# Tuning a minibinder against a response regulator

The target, a response regulator transcription factor from the Terrabacteria group: MTVESPVVTEPHIRLLIVDDHPAVRKGLTSLLNNEPDMEVIAAVGSGEEAVAAARTTTPDVVLMDVSMPGMGGIEATRQLASAHPGLRVVMLTSFGGHKRLHTALENGAVGYLVKDATPQEILRTLRYVARF

The starting binder: MSYKEASEILKYDLNKIIEIMEKQGLEQAKDFIEDVKELLEEAKEPTRKEVMLLLKVLIILLAIAEHYVDATEEEKKFLEKVHDDIEEILDILN

This is the structural model for those sequences.
């Protein structure tokens, strides 16, 4: 008999994952759902789907792929930040540096991660930005 | 801690990380480093908004540095101190 321990519930970081590569979505979902303080509440494949999902879920943090067809991550970030002022968006990019990073931060992103970041780097960044 | 003190810590940490990254010639971070240097020159008033902006940039720069820099033991110690600084500054912003 499992004791249904009174879960001493720490604040859960509710995550929306946005990446057009199914393997990336599955890998990030597995990584993040293994953490006691995190829950992936949705994982979607496009900027358009991210905007729609944010309307019906209550994510705390979005992990947003920059390079997607269609709307793309930068425009999706702008729309999410405009519609959900408390939502934190972390961009996932192939490079560590981007010439327009300062401007992108002012338009809504609160963080960036390189796409080949280690699990520890990803978790640490997400925990920091969730406290914003 | 005051916003002035937080700003001073953030600027010191940012400049030190830039120094570490530039010693290793990280070409993929070059444009971001130049943006950060420009931000540091423009940051004159230690408001909550400025502290928040510098903190966001520090978290990003730290993650990049930890991923790409083959850090010496002294540099690793400094990067761990940066994590402590981030925790402390997050506390005053909440």
């Amino acid at each position: 008999m499992t004791v249904e321990s009174p879960v001493v519930t720490e604040p859960h970081i509710r995550l929306l994952i946005v990446d057009d590569h199914p393997a990336v979505r599955k890998g990030l979902t597995s990584l993040l759902n293994n953490e006691p303080d995190m829950e992936v509440i949705a994982a979607v494949g496009s900027g358009e789907e991210a905007v729609a999902a944010a309307r019906t879920t209550t994510p705390d943090v979005v992990l947003m792929d920059v390079s997607m067809p269609g709307m793309g991550g930068i425009e999706a970030t702008r729309q999410l930040a405009s519609a959900h002022p408390g939502l934190r968006v972390v961009m996932l990019t192939s490079f560590g540096g981007h010439k327009r990073l300062h401007t992108a931060l002012e338009n809504g992103a609160v963080g960036y991660l390189v796409k080949d970041a280690t699990p520890q780097e990803i978790l640490r960044t997400l925990r920091y930005v969730a406290r914003f | 801690m005051s916003y002035k003190e937080a700003s001073e810590i953030l600027k010191y940490d940012l400049n030190k990380i830039i120094e570490i990254m530039e010693k290793q010639g990280l070409e993929q971070a070059k444009d971001f480093i130049e943006d950060v240097k420009e931000l540091l020159e423009e940051a004159k008033e230690p408001t909550r908004k400025e502290v928040m902006l510098l903190l966001k940039v520090l978290i990003i720069l730290l993650a990049i540095a930890e991923h790409y820099v083959d850090a010496t033991e002294e540099e690793k110690k400094f990067l761990e101190k940066v994590h402590d600084d981030i925790e402390e500054i997050l506390d005053i912003l909440n």

The binder begins with helix 3 lying across the target's Val110 to Val114 stretch and Phe132. Helix 4 meets Arg124, Tyr128 and Arg131, and helix 2 reaches Leu101. Here, residues numbered 95 or higher are the target's, and lower numbers are the binder's.

All structures and binding effects described here are computed predictions, not measurements. Each variant is compared with its parent, the best design up to that point.

## Q28E

What does an acid do at position 28 in helix 2? The modelled interface holds level, and the parent stays. Gln28 only grazes the target's Gly96, whereas Glu28 rests against Phe95. Glu80 also gains a salt bridge to Arg124, but the new contacts bring no net benefit.

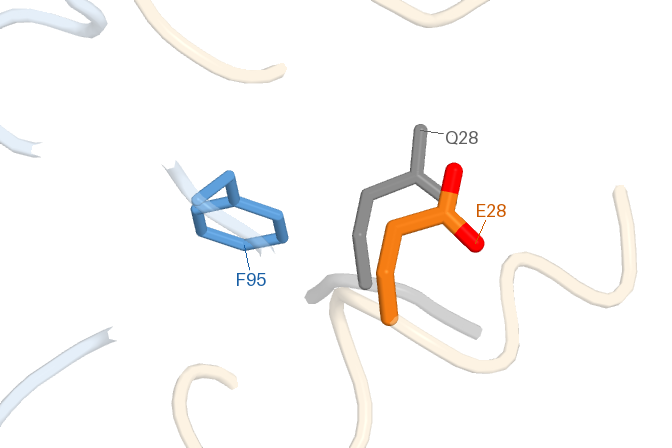
Q28E near Phe95, with the old side chain gray, the new one orange and target residues blue. Only one of the repeated predictions is pictured each time, with dashes for its possible hydrogen bonds; only those that persist from model to model count as bonds in the text.

## A29Y + E66K

How does the binder take a larger residue in helix 2 and a charge reversal in helix 3? The modelled interface deteriorates sharply, and the pair is dropped. No reliable binding arrangement emerges. Ala29 has no lasting target contact, while Glu66 pairs with Arg124. Lysine might repel that arginine, or tyrosine might crowd the nearby loop.

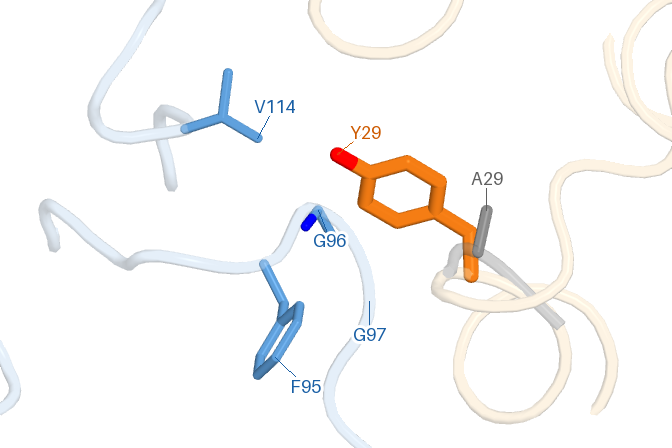
A29Y laid onto the parent's pose, near Phe95, Gly96, Gly97 and Val114.

## L53Y + A63G

What follows from enlarging one helix 3 residue and shrinking another? The modelled interface improves, and both changes carry forward. Tyr53 reaches the target's Leu105, which Leu53 does not, and Gly63 gives up alanine's faint contacts with Leu113, Glu121 and Thr125. Glu80 gains a salt bridge to Arg124. Added hydrophobic cover or a closer helix fit could explain the gain.

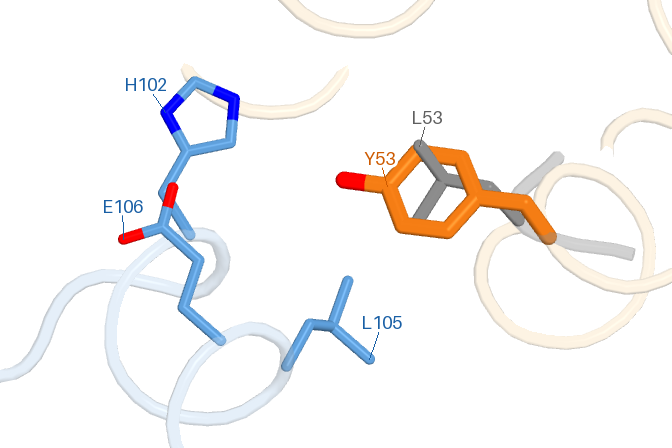
L53Y beside His102, Leu105 and Glu106.

## A29P + E80A

What if helix 2 takes a proline and helix 4 loses an acid? The modelled interface deteriorates, so neither is kept. Pro29 touches Phe95, as Ala29 does in this parent, but Ala80 cannot pair with Arg124. The Gln28 contact with Phe95 and the Asp35 salt bridge to Arg100 also vanish, suggesting that proline may disturb helix 2.

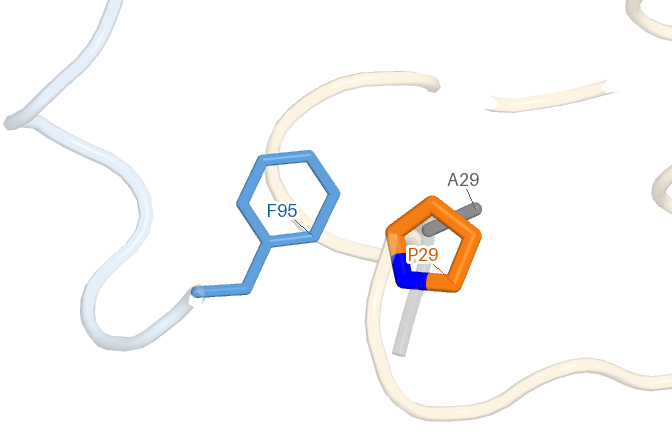
A29P next to Phe95.

## K56L + I64E

Can helix 3 lose a charge at one position and gain one at another? The modelled interface deteriorates badly, and the parent stands. The prediction settles on no dependable complex. In the parent, Lys56 lies against Val110 and Phe132, and Ile64 against Phe95. Glutamate is probably a poor partner for that ring, though either change could be responsible.

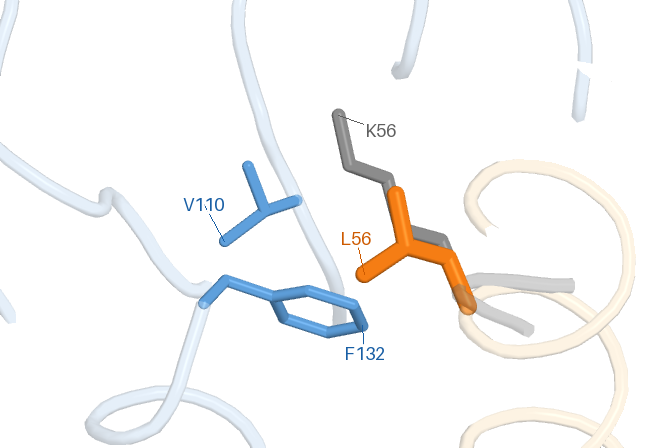
K56L with Val110 and Phe132.

## Q28W + E38W

How do two tryptophans fare in helix 2? The modelled interface deteriorates, and both are discarded. Position 28 shifts from Phe95 to Gly96, and Ala29 loses Phe95 too. Trp38 finds no stable partner where Glu38 brushes Arg100. The extra bulk apparently buys little useful packing.

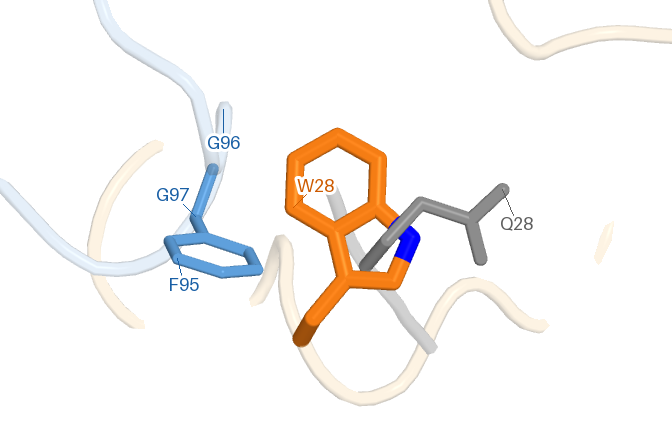
Q28W near Phe95, Gly96 and Gly97.

## D31A

What happens when this helix 2 aspartate becomes alanine? The modelled interface deteriorates severely, so Asp31 stays. The variant has no trustworthy placement on the target. Asp31 only skims Arg100, so direct contacts do not explain the size of the effect, although longer-range charge attraction might contribute.

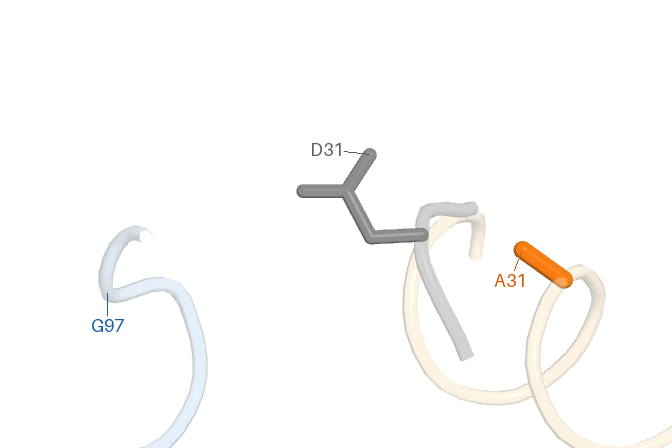
D31A laid onto the parent's pose, near Gly97.

## L39I

Does moving a side-chain branch in helix 2 matter? The modelled interface improves, making this the new parent. Leu39 lightly touches Leu101, and Ile39 lightly touches both Leu101 and His102. A subtly better fit is plausible, but the contacts say little. The gain comes despite losing the salt bridge between Glu80 and Arg124.

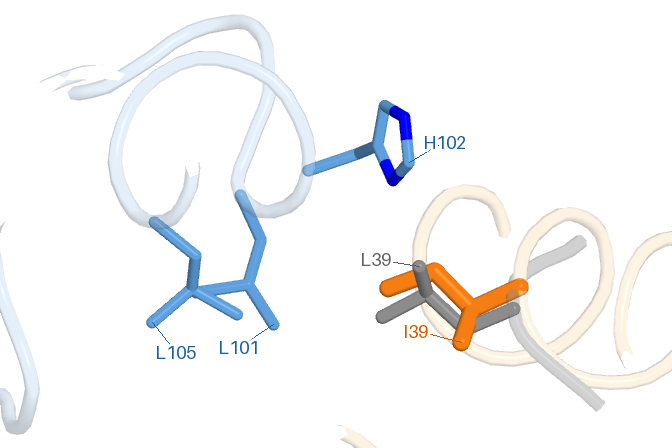
L39I beside Leu101, His102 and Leu105.

## K56L

What does leucine at position 56 do by itself? The modelled interface deteriorates steeply, and lysine is retained. Leu56 keeps the Val110 and Phe132 contacts and adds Leu105, while His67 gains Ala117 and Met52 loses Phe132. More hydrophobic contact is not automatically better: lysine's flexible stem and charged tip may suit this spot near the target's C-terminus.

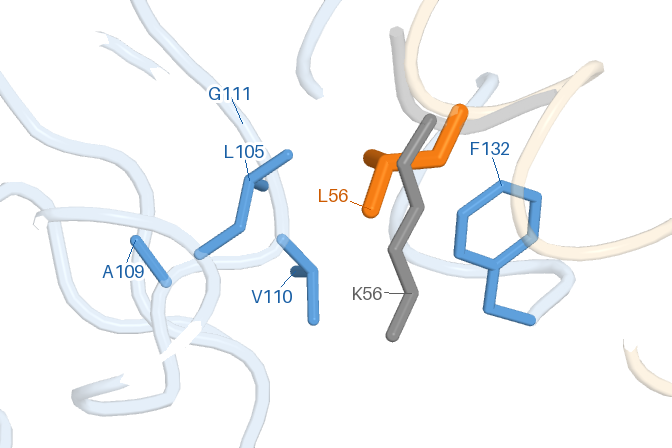
K56L among Leu105, Ala109, Val110, Gly111 and Phe132.

## I59V

What comes of trimming one carbon from this helix 3 residue? The modelled interface improves, and Val59 is adopted. Like isoleucine, it sits against Tyr128 and Phe132, and elsewhere Glu38 now reaches His102. The smaller side chain may let the helix settle more comfortably against the two rings.

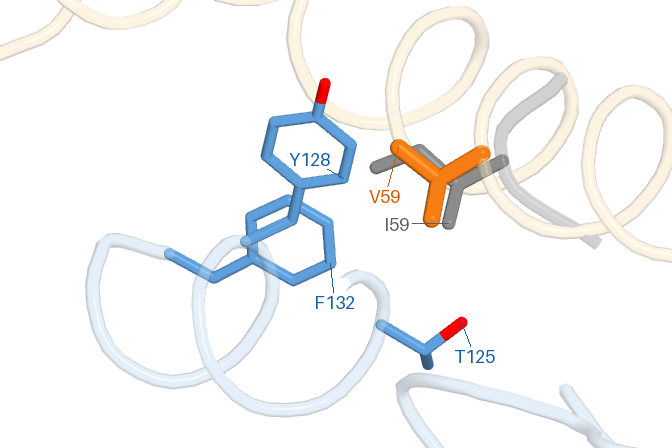
I59V with Thr125, Tyr128 and Phe132.

## I60S + L79F

How does a serine in helix 3 combine with a phenylalanine in helix 4? The modelled interface improves, and both join the parent. Ile60 presses on Leu101, Gly111 and Tyr112, whereas Ser60 hydrogen-bonds to the Tyr112 backbone. Ile39 firms up against Leu101, and His67 gains Ala117 and a backbone bond to Asp116, though Phe32 loses Phe95. Neither residue at 79 holds a target contact, so serine is the likelier contributor, but it is not tested alone.

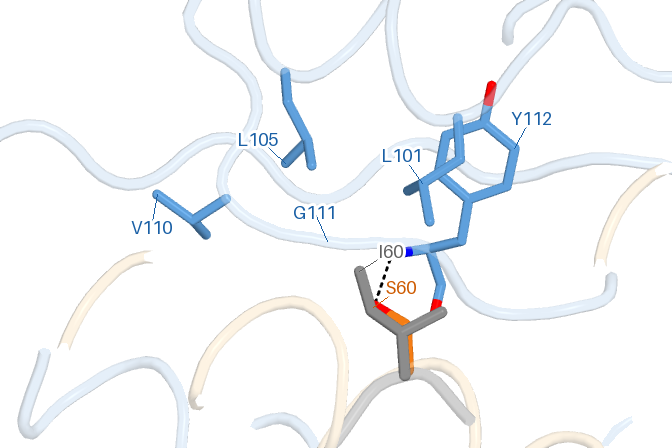
I60S near Leu101, Leu105, Val110, Gly111 and Tyr112.

## S60F

What about an aromatic ring at position 60? The modelled interface deteriorates, so serine remains. Phe60 contacts Leu101, Ala104, Gly111 and Tyr112 but cannot make serine's hydrogen bond. His67 loses its bond to the Asp116 backbone, Tyr68 its bond to Asp116, and Glu38 its salt bridge to Arg100. The ring may wedge the surfaces apart.

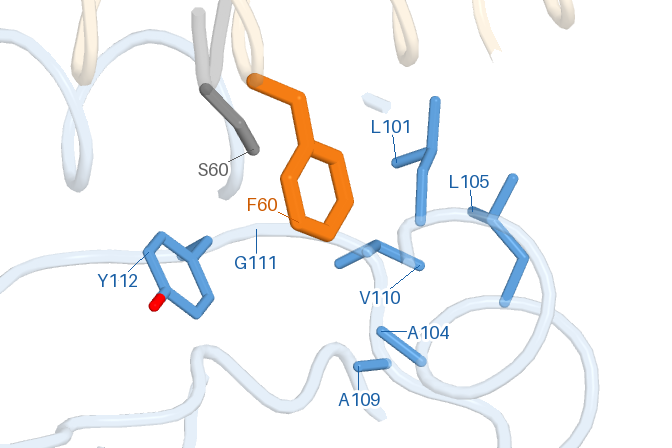
S60F among Leu101, Ala104, Gly111 and Tyr112.

## V59P + L90G

What do proline in helix 3 and glycine in helix 4 bring? The modelled interface deteriorates markedly, and neither is carried on. Pro59 still meets Tyr128 and Phe132, but Gly90 keeps only a trace of leucine's contact with Tyr128, Arg131 and Phe132. Asp35 and Glu38 shift from Arg100 to Lys99. Lost packing and destabilized helices are both plausible causes.

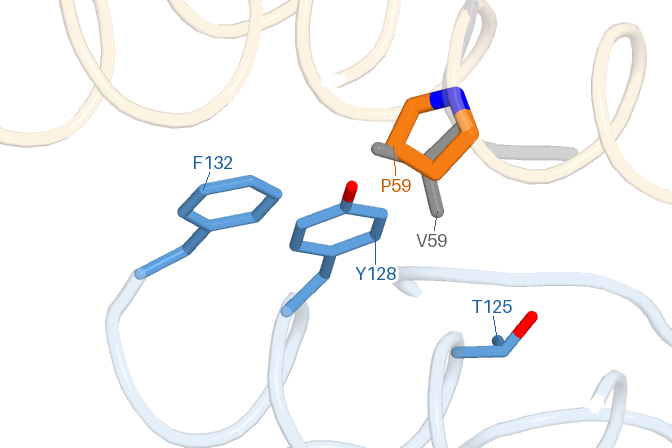
V59P with Thr125, Tyr128 and Phe132.

## Q28M + E38D

How does helix 2 respond to a methionine and a shorter acid? The modelled interface is essentially unchanged, and the parent stays. Met28 takes over glutamine's contact with Phe95. Asp38 loses the Arg100 salt bridge and just grazes His102, while Tyr68 loses its bond to Asp116. Those links seem dispensable, unless methionine compensates.

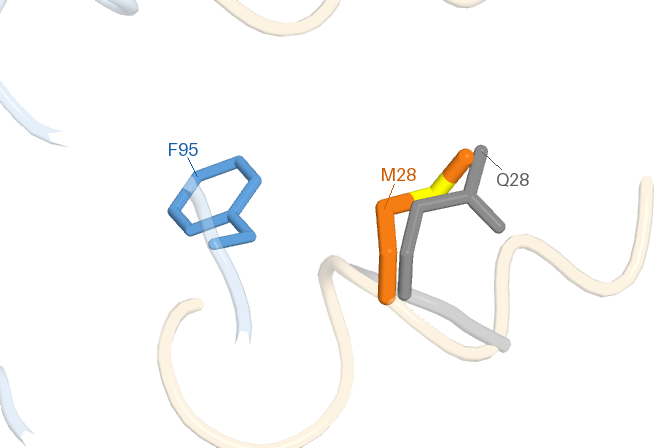
Q28M next to Phe95.

## Y68I + I86V

What happens with smaller side chains in helices 3 and 4? The modelled interface neither improves nor deteriorates, so the parent is kept. Ile68 holds Phe95 but gives up tyrosine's Val114 contact and Asp116 hydrogen bond. Val86 meets Tyr128 just as isoleucine does. Both positions appear to tolerate a smaller hydrophobic residue.

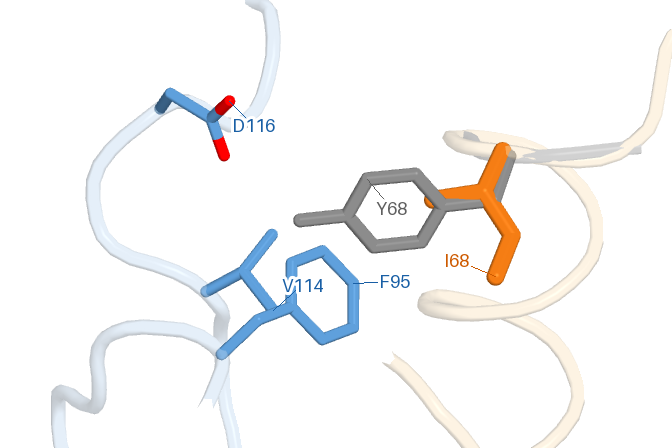
Y68I near Phe95, Val114 and Asp116.

## Y68I + I86Y

And if Ile68 is paired with tyrosine at 86? The modelled interface deteriorates sharply, and the pair is set aside. Ile68 again keeps only Phe95. Tyr86 retains the Tyr128 contact, bonds to its backbone and reaches Phe132, yet Ile39 and Val57 lose Leu101. Only position 86 differs from the previous variant, which points to tyrosine, probably through its bulk.

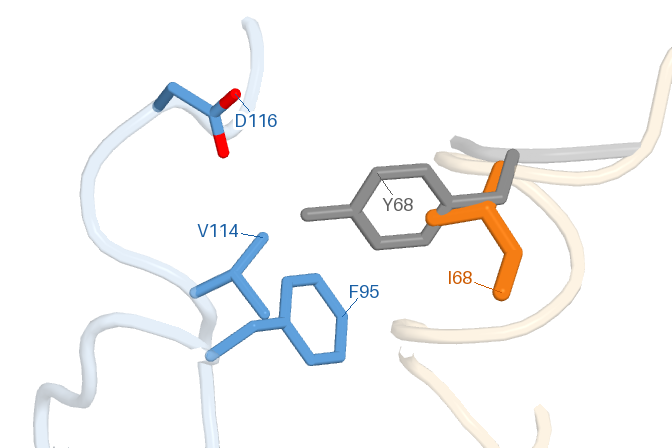
Y68I, from the variant with I86Y, near Phe95, Val114 and Asp116.

## E45N + I64T

What is the effect of asparagine in a loop and threonine in helix 3? The modelled interface deteriorates heavily, leaving the parent in place. No convincing complex is predicted. Glu45 has no persistent target contact, while Ile64 leans on Phe95. Both polar replacements at 64 accompany a lost pose, hinting at a need for hydrophobicity, though neither is tested alone.

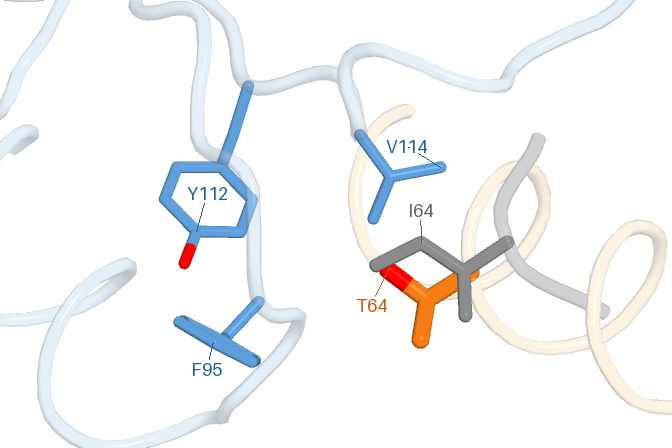
I64T near Phe95, Tyr112 and Val114.

## F32M + D35E

How does helix 2 fare with one ring removed and one acid lengthened? The modelled interface stays about even, and neither change is adopted. Met32 only brushes His98 and Leu101, where Phe32 sits firmly against both and against Tyr112. Glu35 keeps aspartate's Arg100 salt bridge and Leu101 backbone bond, and adds a backbone bond to His102. Gains and losses may cancel.

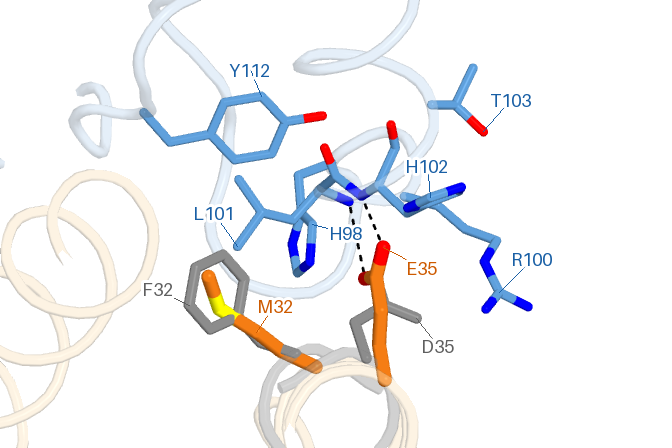
F32M + D35E among His98, Arg100, Leu101, His102 and Tyr112.

## E87Y

What if a ring replaces this helix 4 glutamate? The modelled interface deteriorates, and Glu87 is retained. Tyr87 preserves the Tyr128 contact but cannot form the salt bridge to Arg131. Asp35 and Glu38 also lose their bridges to Arg100. The negative charge probably helps hold the binder in position.

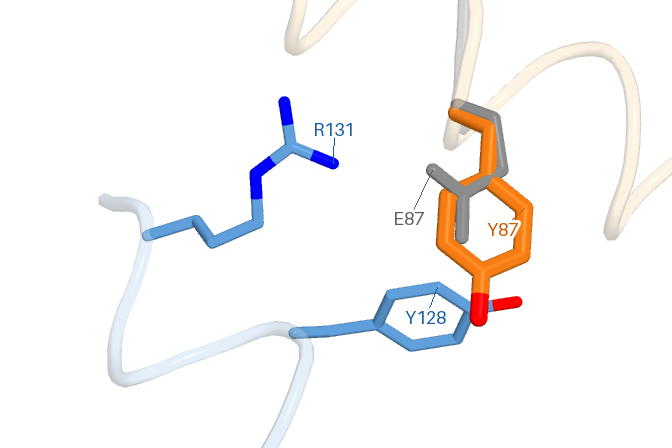
E87Y beside Tyr128 and Arg131.

## The resulting design

The best design carries L39I + L53Y + I59V + I60S + A63G + L79F. Its modelled interface is confidently predicted and greatly improved over the start.

Its sequence: MSYKEASEILKYDLNKIIEIMEKQGLEQAKDFIEDVKEILEEAKEPTRKEVMYLLKVLVSLLGIAEHYVDATEEEKKFFEKVHDDIEEILDILN

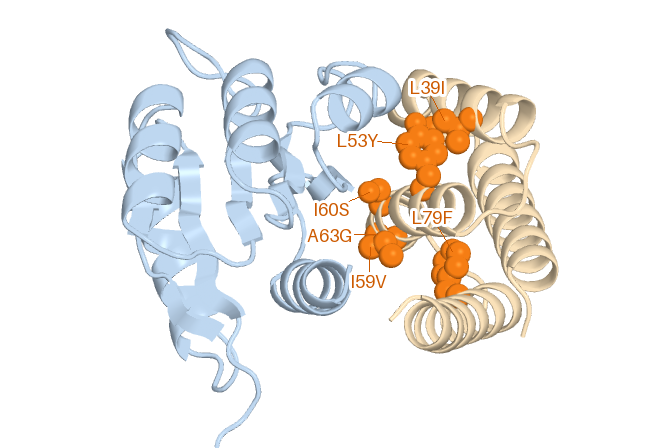
The final complex, with the target pale blue, the binder pale orange and side chains that differ from the start as orange spheres.

## What this target wants from a binder

The predictions favor modest hydrophobic side chains against the target's Tyr128 and Phe132: valine at binder position 59, isoleucine or valine at 86, and leucine at 90, alongside Met52, Leu55 and Lys56. Phe32, Ile39 and Val57 cover Leu101, Tyr53 reaches Leu105, and Ile64 meets Phe95.

They also favor well-placed polar groups: a small serine at 60 for the Tyr112 backbone, and acids at 31 and 35 near Arg100 and at 87 and 91 for Arg131. His67 bonds to Asp116 and Glu121, and His83 to Arg124 and Tyr128, though neither histidine is varied.

The models argue against large rings at 60, 86 and 87, leucine at 56 and alanine at 31. Less certainly, since the evidence comes from paired changes, they disfavor helix prolines, polar residues at 64 and a positive charge at 66.